The target is a Fur family transcriptional regulator from Shouchella, and the sequence used here may be one domain of it: MDFNQCIRFLESEGVRCTTQRKAILQYILKNRNHPTAMEIYKDLVNRRLSNSLANVYANLDLLEKVELIRAIRYQKVPAKYEMATEAPHCHIVCDKCGGIKDLHYLSHSETLRKAVLNDTGFRLVDLSYELRGICQGCHEAHTL
The binder is a 63-residue minibinder, and its starting sequence is: GDVDRIDFDRFRSISDLYRFARRFLRRRGYDVSELDLFYRYAIKNGVPIEEFQEHFKFLASLQ

Modelled complex:
């Protein structure tokens, strides 16, 4: 989804496309490294497009509510944001630095579905993961 | 800077940190309106104290 498609989507949902909301959306589209609200806020302040972290959060909450973006929430880590996508994927968070990586987990769902049905009689309808680990940088520098 | 001398581990709650941070900024003549606004958001929504700390540090680094 590109910026113009996002704007058309927001208009179809009855959402006004304010200057701050557009700037936040552009930042997330450009930065695919799962930015935090604080990172977005600092960029907007430096560019004189916002002066309020509370307003940044309010815009992110709205964009999440209409399902244009997704929040990645782990305990004791600030929420991180990405564009909502059609392709399924998972996230893993580093317990040392809080860094997040994408994991595309497509090849295991049929095996798990069969195992659930065979072992329990349940039909699997949904699956969510909370993945935690130690990233390569932190693993190699574990004395830090 | 003066912010680097603060032992943030002593603060048990965002409310304790907020009172300190507000006094710190006011004594230096800095505007506190954004600290106050984000404090109200943080209490309502359960923002981690570490994020409030980072926001305070950032506000202190601005003029």
């Amino acid at each position: 989804m590109d910026f113009n498609q996002c704007i058309r989507f927001l208009e179809s949902e009855g959402v006004r496309c304010t200057t701050q909301r557009k700037a936040i959306l552009q930042y997330i589209l450009k930065n695919r490294n799962h930015p935090t609200a604080m990172e977005i806020y600092k960029d907007l302040v430096n560019r004189r497009l916002s002066n309020s972290l509370a307003n940044v959060y309010a815009n992110l909450d709205l964009l999440e509510k209409v399902e244009l973006i997704r929040a990645i929430r782990y305990q004791k880590v600030p929420a991180k944001y990405e564009m909502a996508t059609e392709a399924p994927h998972c996230h893993i968070v580093c317990d040392k630095c809080g860094g997040i990586k994408d994991l595309h987990y497509l090849s295991h769902s049929e095996t798990l579905r069969k195992a659930v049905l065979n072992d329990t009689g349940f039909r699997l309808v949904d699956l969510s993961y909370e993945l935690r680990g130690i990233c390569q940088g932190c693993h190699e520098a574990h004395t830090l | 800077g003066d912010v680097d001398r603060i032992d943030f581990d002593r603060f048990r709650s965002i409310s304790d940190l907020y009172r300190f941070a507000r006094r710190f900024l006011r004594r230096r003549g800095y505007d506190v309106s954004e600290l106050d606004l984000f404090y109200r958001y943080a209490i309502k929504n359960g923002v981690p104290i570490e994020e409030f700390q980072e926001h305070f540090k950032f506000l202190a680094s601005l003029q």

Fur family proteins are typically metal-responsive regulators of bacterial genes. The site on the target is mostly helical, with M38, Y41, K42 and V45 on one stretch and L53, A54, Y57 and D61 on another, joined by a loop that carries N51 and S52. It therefore offers greasy and aromatic surface, one nearby positive charge and a small polar patch. The starting binder meets it with helices 2 and 3. From helix 2, E34 hydrogen-bonds to target S52, L37 touches target A54, F38 sits against target L53 and Y57, and the binder's Y41 reaches target A54, Y57 and D61. From helix 3, E51 hydrogen-bonds to target Y57, E54 forms a salt bridge with target K42, H55 meets target M38, Y41 and L53, F58 covers target Y41, K42 and V45, and L62 touches target V45. Every structure here, and every gain, loss or tie, is a computer estimate rather than a measurement. Mutations are always in the binder, and each trial is compared with the incumbent, the best design so far.

Trial 1 combines L37E, in helix 2, with E50R, in helix 3. The pair is favored by the calculation and becomes the incumbent. L37 rests against target A54; E37 keeps that contact and adds a hydrogen bond to target S52. Position 50 has no steady target contact before or after. A likely reason is that a polar side chain suits the serine better than leucine does, though the two mutations are not separated.

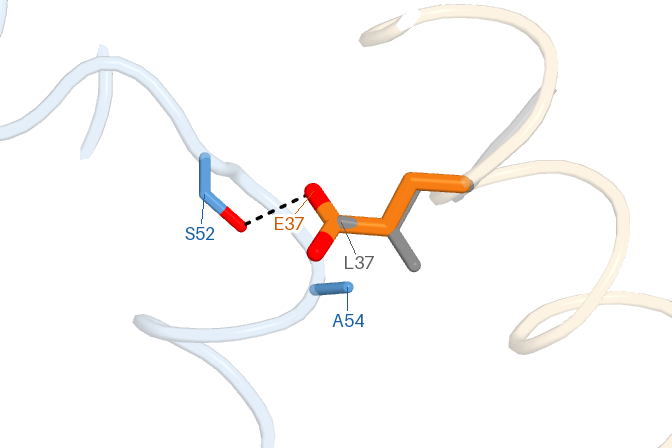
L37E, with the old side chain in gray, the new one in orange and target residues S52 and A54 in blue. Dashes in these pictures mark polar contacts in a single prediction; only those that persist from model to model count as bonds in the text.

Trial 2 brings together P48I, in the loop before helix 3, and E51M and F58I, both in helix 3. This triple ranks far worse, and the incumbent stays. P48 has no steady target contact, but E51 hydrogen-bonds to target Y57 and F58 covers target Y41, K42 and V45. The model finds no reliable placement for the variant, so its new contacts cannot be read. One plausible factor is that methionine lacks the negative charge of E51, but any of the three could be responsible.

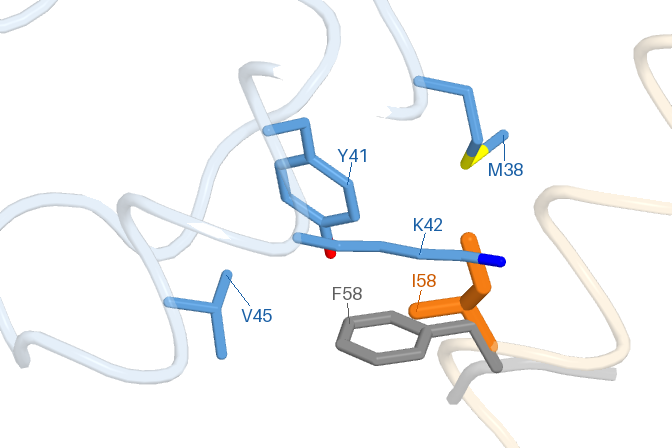
F58I, laid onto the earlier design's pose, with target residues M38, Y41, K42 and V45.

Trial 3 pairs E34N, in helix 2, with P48L, in the loop. The predicted effect is strongly negative, so the incumbent is kept. The contacts do not explain this. E34 rests against target N51, while N34 hydrogen-bonds to that residue's backbone. L48 gains target K76, V77 and P78, R50 gains a hydrogen bond to the backbone of target K76, and H55 gains target M38. The one listed loss is the packing of E51 against target Y57.

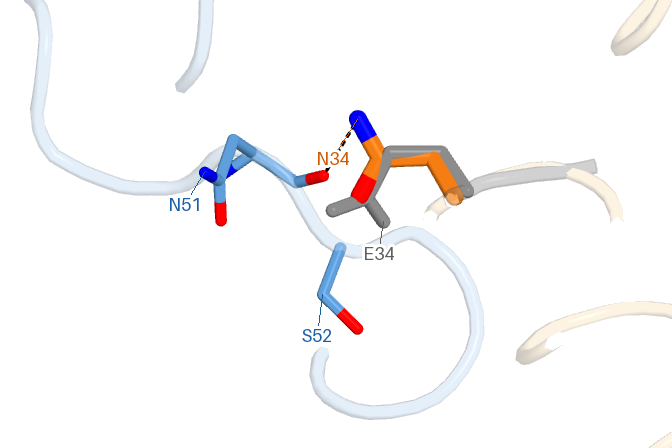
E34N beside target residues N51 and S52.

Trial 4 joins D16E, in helix 1, with H55G, in helix 3. The calculation strongly disfavors the pair, and the incumbent is unchanged. D16 has no steady target contact, whereas H55 hydrogen-bonds to target Y41 and packs against it and target L53. The variant has no dependable modelled pose. Glycine has no side chain to replace those contacts, which probably matters more than a swap between two acids away from the target.

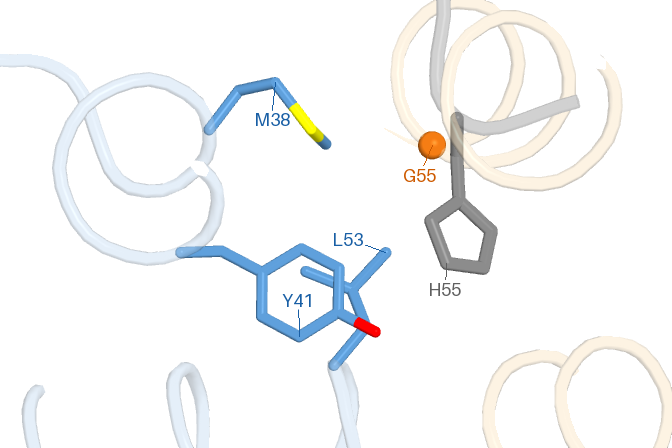
H55G, with target residues M38, Y41 and L53.

Trial 5 pairs E34Y with P48L, the same loop mutation as in trial 3. This design scores above the incumbent and replaces it. Y34 contacts both target N51 and S52, where E34 met only N51. L48 again reaches target K76, V77 and P78, and E51 again loses its packing against target Y57. Since only position 34 differs from trial 3, tyrosine is clearly preferred to asparagine there when L48 is present. Its larger aromatic surface may be the reason.

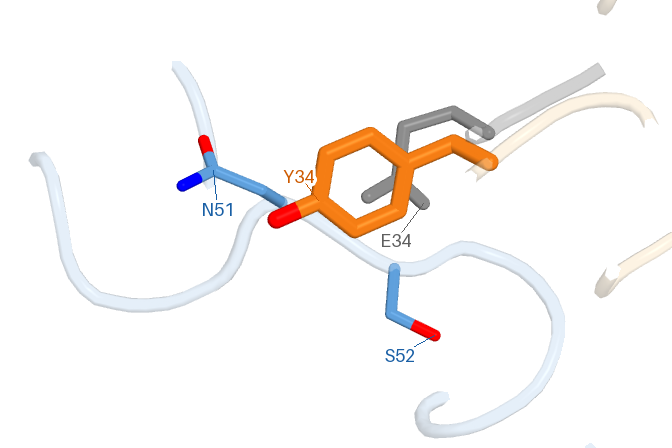
E34Y beside target residues N51 and S52.

Trial 6 combines Y34N with I43S, both in helix 2. The predicted effect is strongly negative, and the incumbent holds. N34 exchanges tyrosine's contacts with target N51 and S52 for a hydrogen bond to the backbone of N51. Position 43 has no steady target contact either way. Without I43S, this would be exactly the trial 3 design, which already ranked far below a weaker incumbent. Y34N is therefore predicted to be harmful by itself, while the share due to I43S stays unknown.

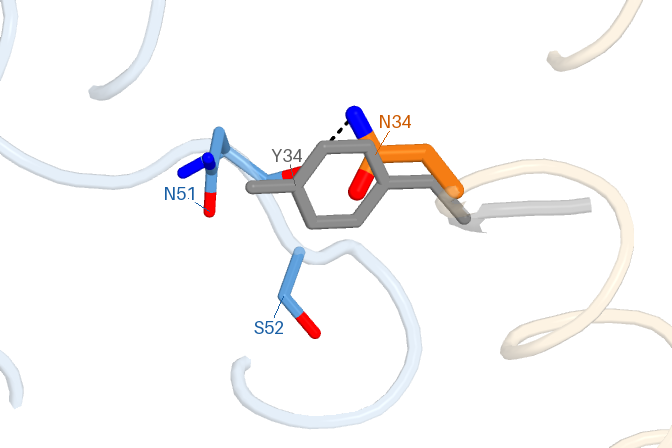
Y34N beside target residues N51 and S52.

Trial 7 makes three mutations: Y34V and F38M in helix 2, and E51Q in helix 3. Together they rank far below the incumbent, which remains in place. Y34 touches target N51 and S52, F38 sits against target L53, A54 and Y57, and E51 hydrogen-bonds to target Y57 and contacts target P78. No trustworthy pose emerges for the variant. Both aromatic rings and one negative charge are gone, a combined loss that could well explain the result without showing which part weighs most.

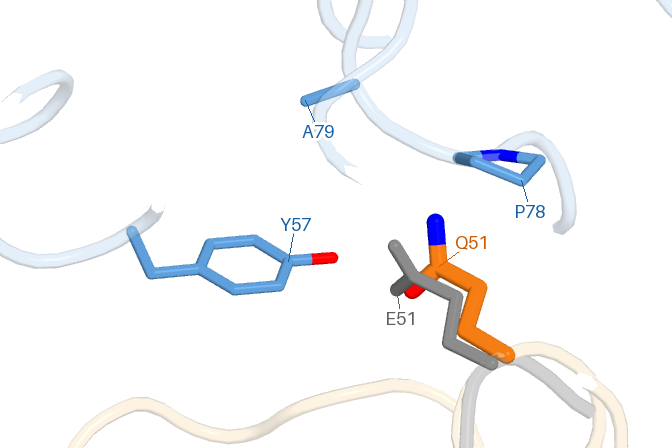
E51Q, laid onto the earlier design's pose, with target residues Y57, P78 and A79.

Trial 8 sets E37G in helix 2 alongside L48S in the loop and H55F in helix 3. It is predicted to be very harmful, and the incumbent stays. E37 hydrogen-bonds to target S52 and touches target A54, L48 meets target K76, V77 and P78, and H55 hydrogen-bonds to target Y41. The variant's own contacts are too uncertain to describe. Phenylalanine keeps an aromatic ring at 55 but cannot make the side-chain hydrogen bond, one possible cause among three changes.

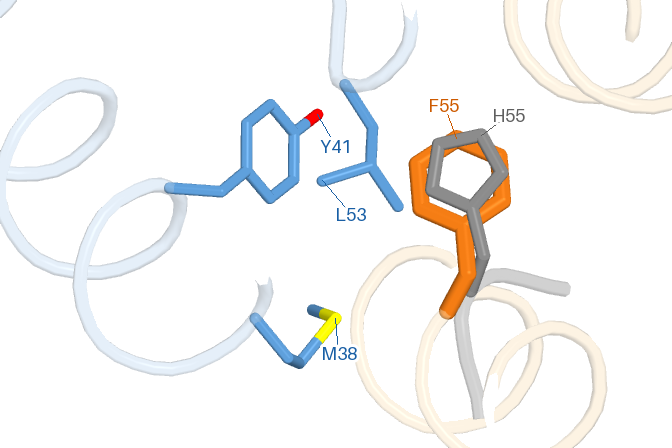
H55F, with target residues M38, Y41 and L53.

Trial 9 pairs F38L, in helix 2, with L48A, in the loop. The calculation places the design far below the incumbent, which is retained. F38 lies against target L53, A54 and Y57, and L48 against target K76, V77 and P78. The modelled complex is not settled enough to show what replaces them. Leucine is still greasy but has no aromatic ring, so F38L is a reasonable suspect; L48A also trims a contact, and the pair is not resolved.

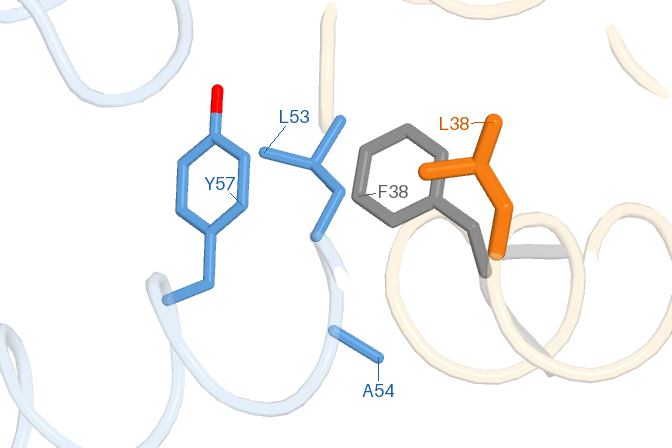
F38L, laid onto the earlier design's pose, with target residues L53, A54 and Y57.

Trial 10 combines L48A, seen in trial 9, with E51R in helix 3. The pair is strongly disfavored by the calculation, and the incumbent does not change. E51 gives a hydrogen bond to target Y57 and touches target P78; L48 covers target K76, V77 and P78. With no firm pose for the variant, the new arrangement is unknown. E51R reverses the charge, which may be poorly suited to a spot near lysines, but L48A cannot be excluded as a cause.

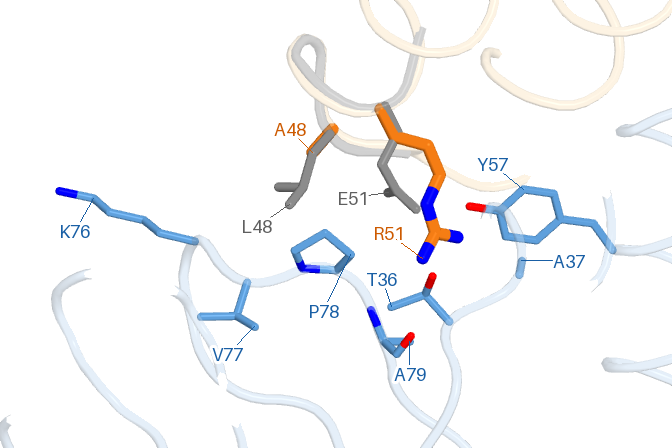
E51R and L48A, laid onto the earlier design's pose, with target residues including Y57, K76, V77 and P78.

Trial 11 makes two mutations in helix 3, R50A and E54G. The design ranks worse, though not drastically so, and the incumbent is kept. R50 hydrogen-bonds to the backbone of target K76, and A50 has no steady target contact. Position 54 only grazes target M38 before and after. The lost hydrogen bond is the visible difference and may contribute, since alanine is too small and nonpolar to make it, but the effect of E54G is not isolated.

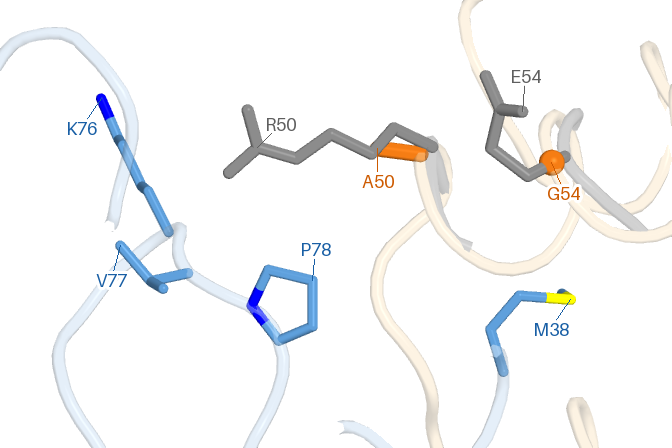
R50A and E54G, with target residues M38, K76, V77 and P78.

Trial 12 puts E37F in helix 2 together with E51I in helix 3. The predicted effect is strongly negative, so the incumbent survives. E37 hydrogen-bonds to target S52 and touches target A54, while E51 hydrogen-bonds to target Y57 and contacts target P78. The variant's placement is unreliable. Two acids have become greasy side chains that cannot make either hydrogen bond, a likely handicap, but how the damage divides between them is unclear.

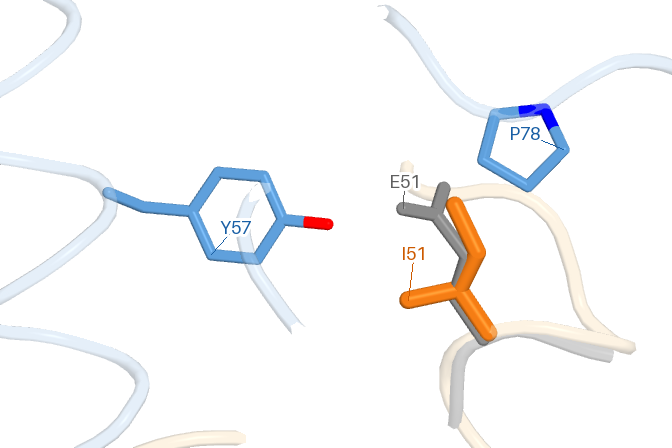
E51I, laid onto the earlier design's pose, with target residues Y57 and P78.

Trial 13 carries L48F in the loop, plus H55I and L59M in helix 3. It scores far below the incumbent, which stands. L48 meets target K76, V77 and P78, H55 hydrogen-bonds to target Y41 and packs against it and target L53, and L59 only brushes target Y41. Nothing firm can be said about the new contacts. Isoleucine is nonpolar and cannot keep the histidine's hydrogen bond, which makes H55I a plausible contributor, not a proven one.

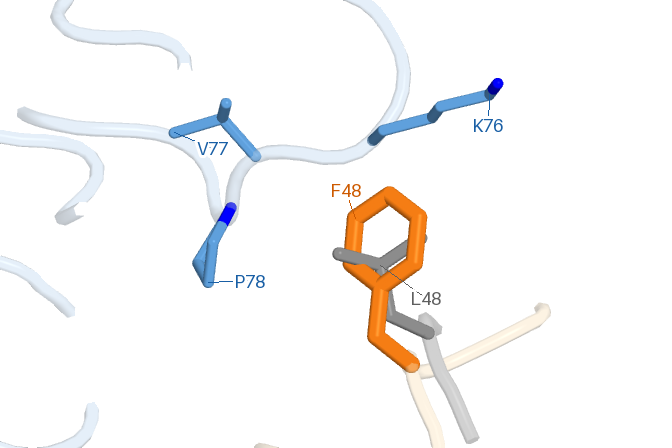
L48F, with target residues K76, V77 and P78.

Trial 14 brings three mutations: Y34D in helix 2, L48P in the loop and R50E in helix 3. The calculation favors this design, and it becomes the incumbent. D34 hydrogen-bonds to target Y41 and to the backbone of target L53, and contacts target Y41, N51 and S52. E54 regains its salt bridge with target K42, and E51 packs against target Y57 instead of P78. The contacts of L48 and R50 with the target disappear, as does E37's packing on target A54. A small, charged side chain seems to suit position 34, though the three changes are not separated. Positions 48 and 50 are now back to their starting residues.

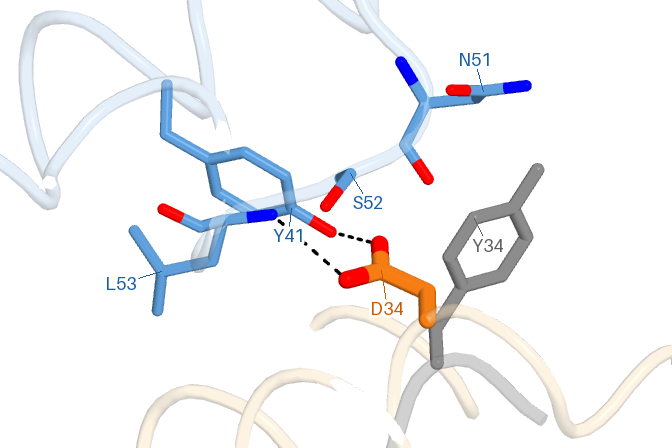
Y34D, with target residues Y41, N51, S52 and L53.

Trial 15 pairs V47L, in the loop, with E50R, in helix 3. The predicted effect is neutral, and the incumbent stays. L47 gains packing against target Y57, which V47 does not steadily touch, while position 50 stays clear of the target. Elsewhere, E54 loses target M38 and its salt bridge with target K42. The added greasy contact and the lost charge pairing may simply offset each other.

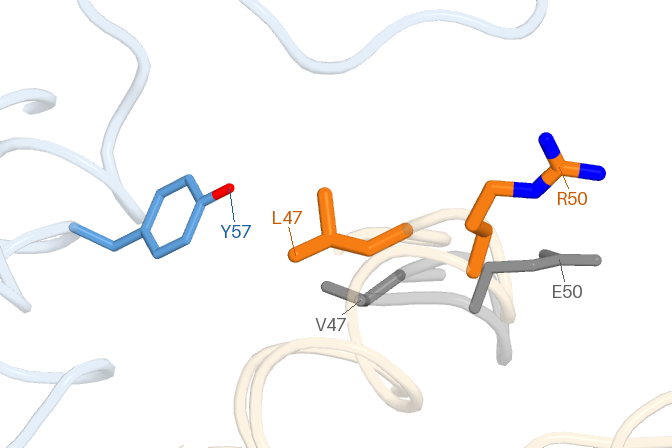
V47L and E50R, with target residue Y57.

Trial 16 combines E37N, in helix 2, with L59I, in helix 3. The design ranks level with the incumbent, which is retained. E37's hydrogen bond to target S52 gives way to a light touch on target S52 and A54, and position 59 just grazes target Y41 in both versions. Asparagine is still polar, which may be why the exchange looks harmless.

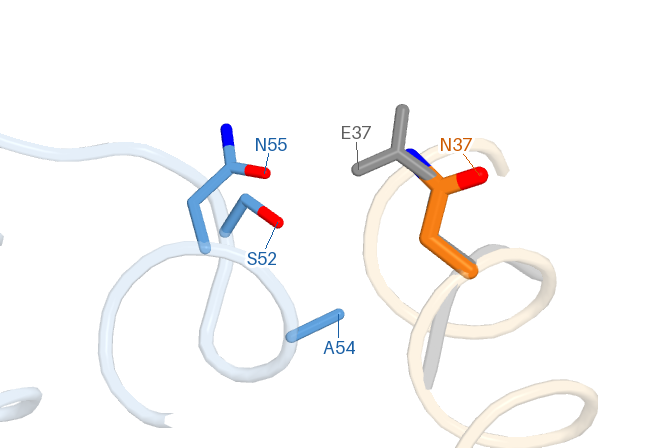
E37N, with target residues S52, A54 and N55.

Trial 17 joins E50R and H55G, both in helix 3. The pair is predicted to be very harmful, and the incumbent is unchanged. E50 has no steady target contact, while H55 hydrogen-bonds to target Y41 and packs against it and target L53. The variant yields no convincing pose. E50R was tolerated beside V47L in trial 15, so suspicion falls on H55G, which again removes the whole side chain.

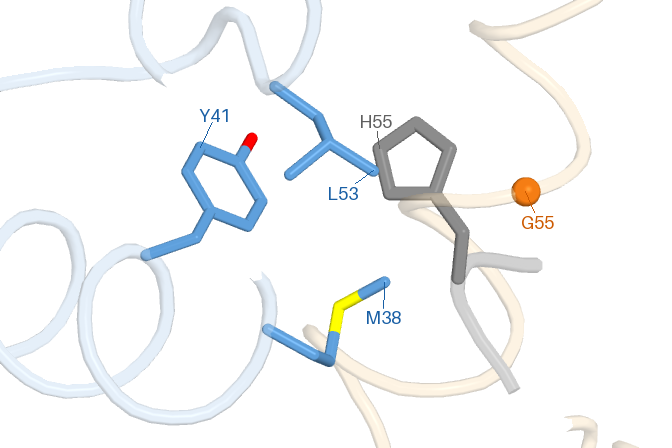
H55G, with target residues M38, Y41 and L53.

Trial 18 makes L25F in helix 1, Y39M in helix 2 and V47L in the loop. It comes out even with the incumbent, which keeps its place. Positions 25 and 39 have no steady target contact in either version. L47 again packs against target Y57, but E51 loses its own packing there. One greasy contact may be standing in for another, with no net gain.

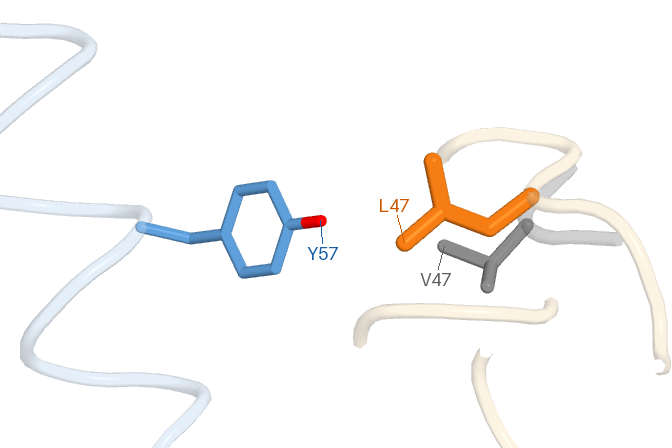
V47L, with target residue Y57.

Trial 19 pairs L25F, in helix 1, with F52A, in helix 3. The design ranks worse than the incumbent, which stays. Neither position steadily touches the target, yet D34 loses its hydrogen bond to target Y41 and its packing on target Y41 and N51. The binder's Y41 gains target D61, and H55 and F58 gain target M38. L25F was harmless in trial 18's company, so F52A is the likelier cause, perhaps because alanine is too small to fill phenylalanine's space within the binder.

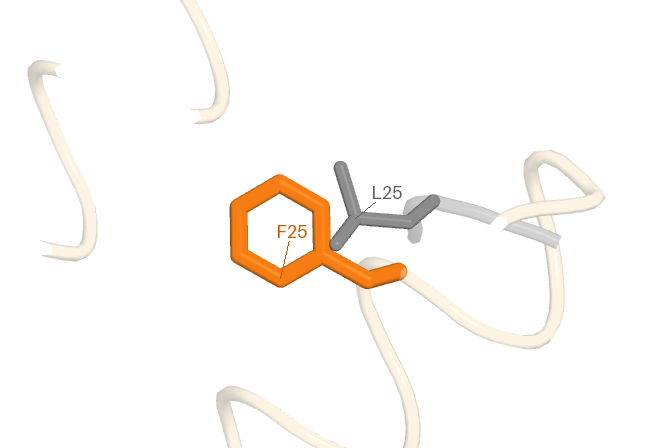
L25F, with no target residue close enough to be drawn.

The best design of the run is therefore the one from trial 14. It ranks far above the start, with a confidently modelled interface, and differs from it only by E34D and L37E: GDVDRIDFDRFRSISDLYRFARRFLRRRGYDVSDLDEFYRYAIKNGVPIEEFQEHFKFLASLQ

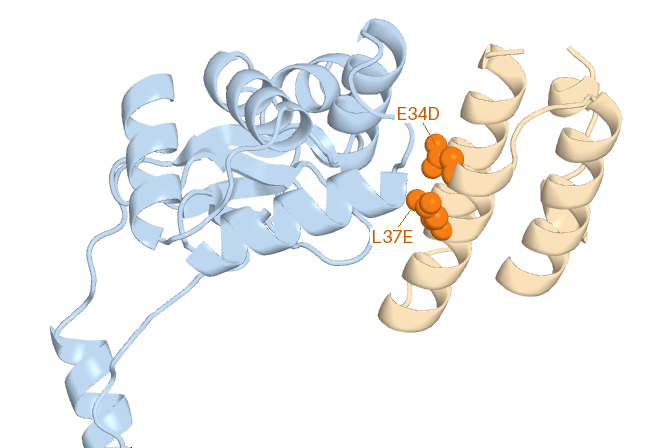
The whole final complex, with the target in pale blue, the binder in pale orange and the side chains that differ from the start as orange spheres.

What this target wants, as far as the predictions show, is a few polar contacts around a greasy, aromatic center. At position 34, beside target N51 and S52, they favor aspartate, with tyrosine a workable earlier choice; asparagine is the clearest thing to avoid, even though it can hydrogen-bond there. At 37, near target S52, glutamate or asparagine looks suitable, while glycine and phenylalanine appear only in designs that fail badly in the calculation.

F38 and F58 supply aromatic surface, to target L53 and Y57 and to target Y41, K42 and V45 respectively. The predictions favor keeping both, although their replacements always came with other changes. E51 should probably stay acidic for target Y57: methionine, glutamine, arginine and isoleucine all sit in strongly disfavored designs. H55 is best kept for its hydrogen bond to target Y41, since glycine, phenylalanine and isoleucine all accompany large predicted losses. E54 offers a negative charge to target K42, but trial 15 suggests that losing this salt bridge can be offset. The binder's Y41 and L62 also touch the target, and neither was varied.

Away from the center, extra contact is no guarantee of a better score. Leucine at 48 reaches more of the target, yet the best design does without it, and leucine at 47 adds packing without benefit. Position 50 tolerates glutamate or arginine. Finally, F52 deserves caution despite not touching the target, because a residue can matter by supporting the binder itself.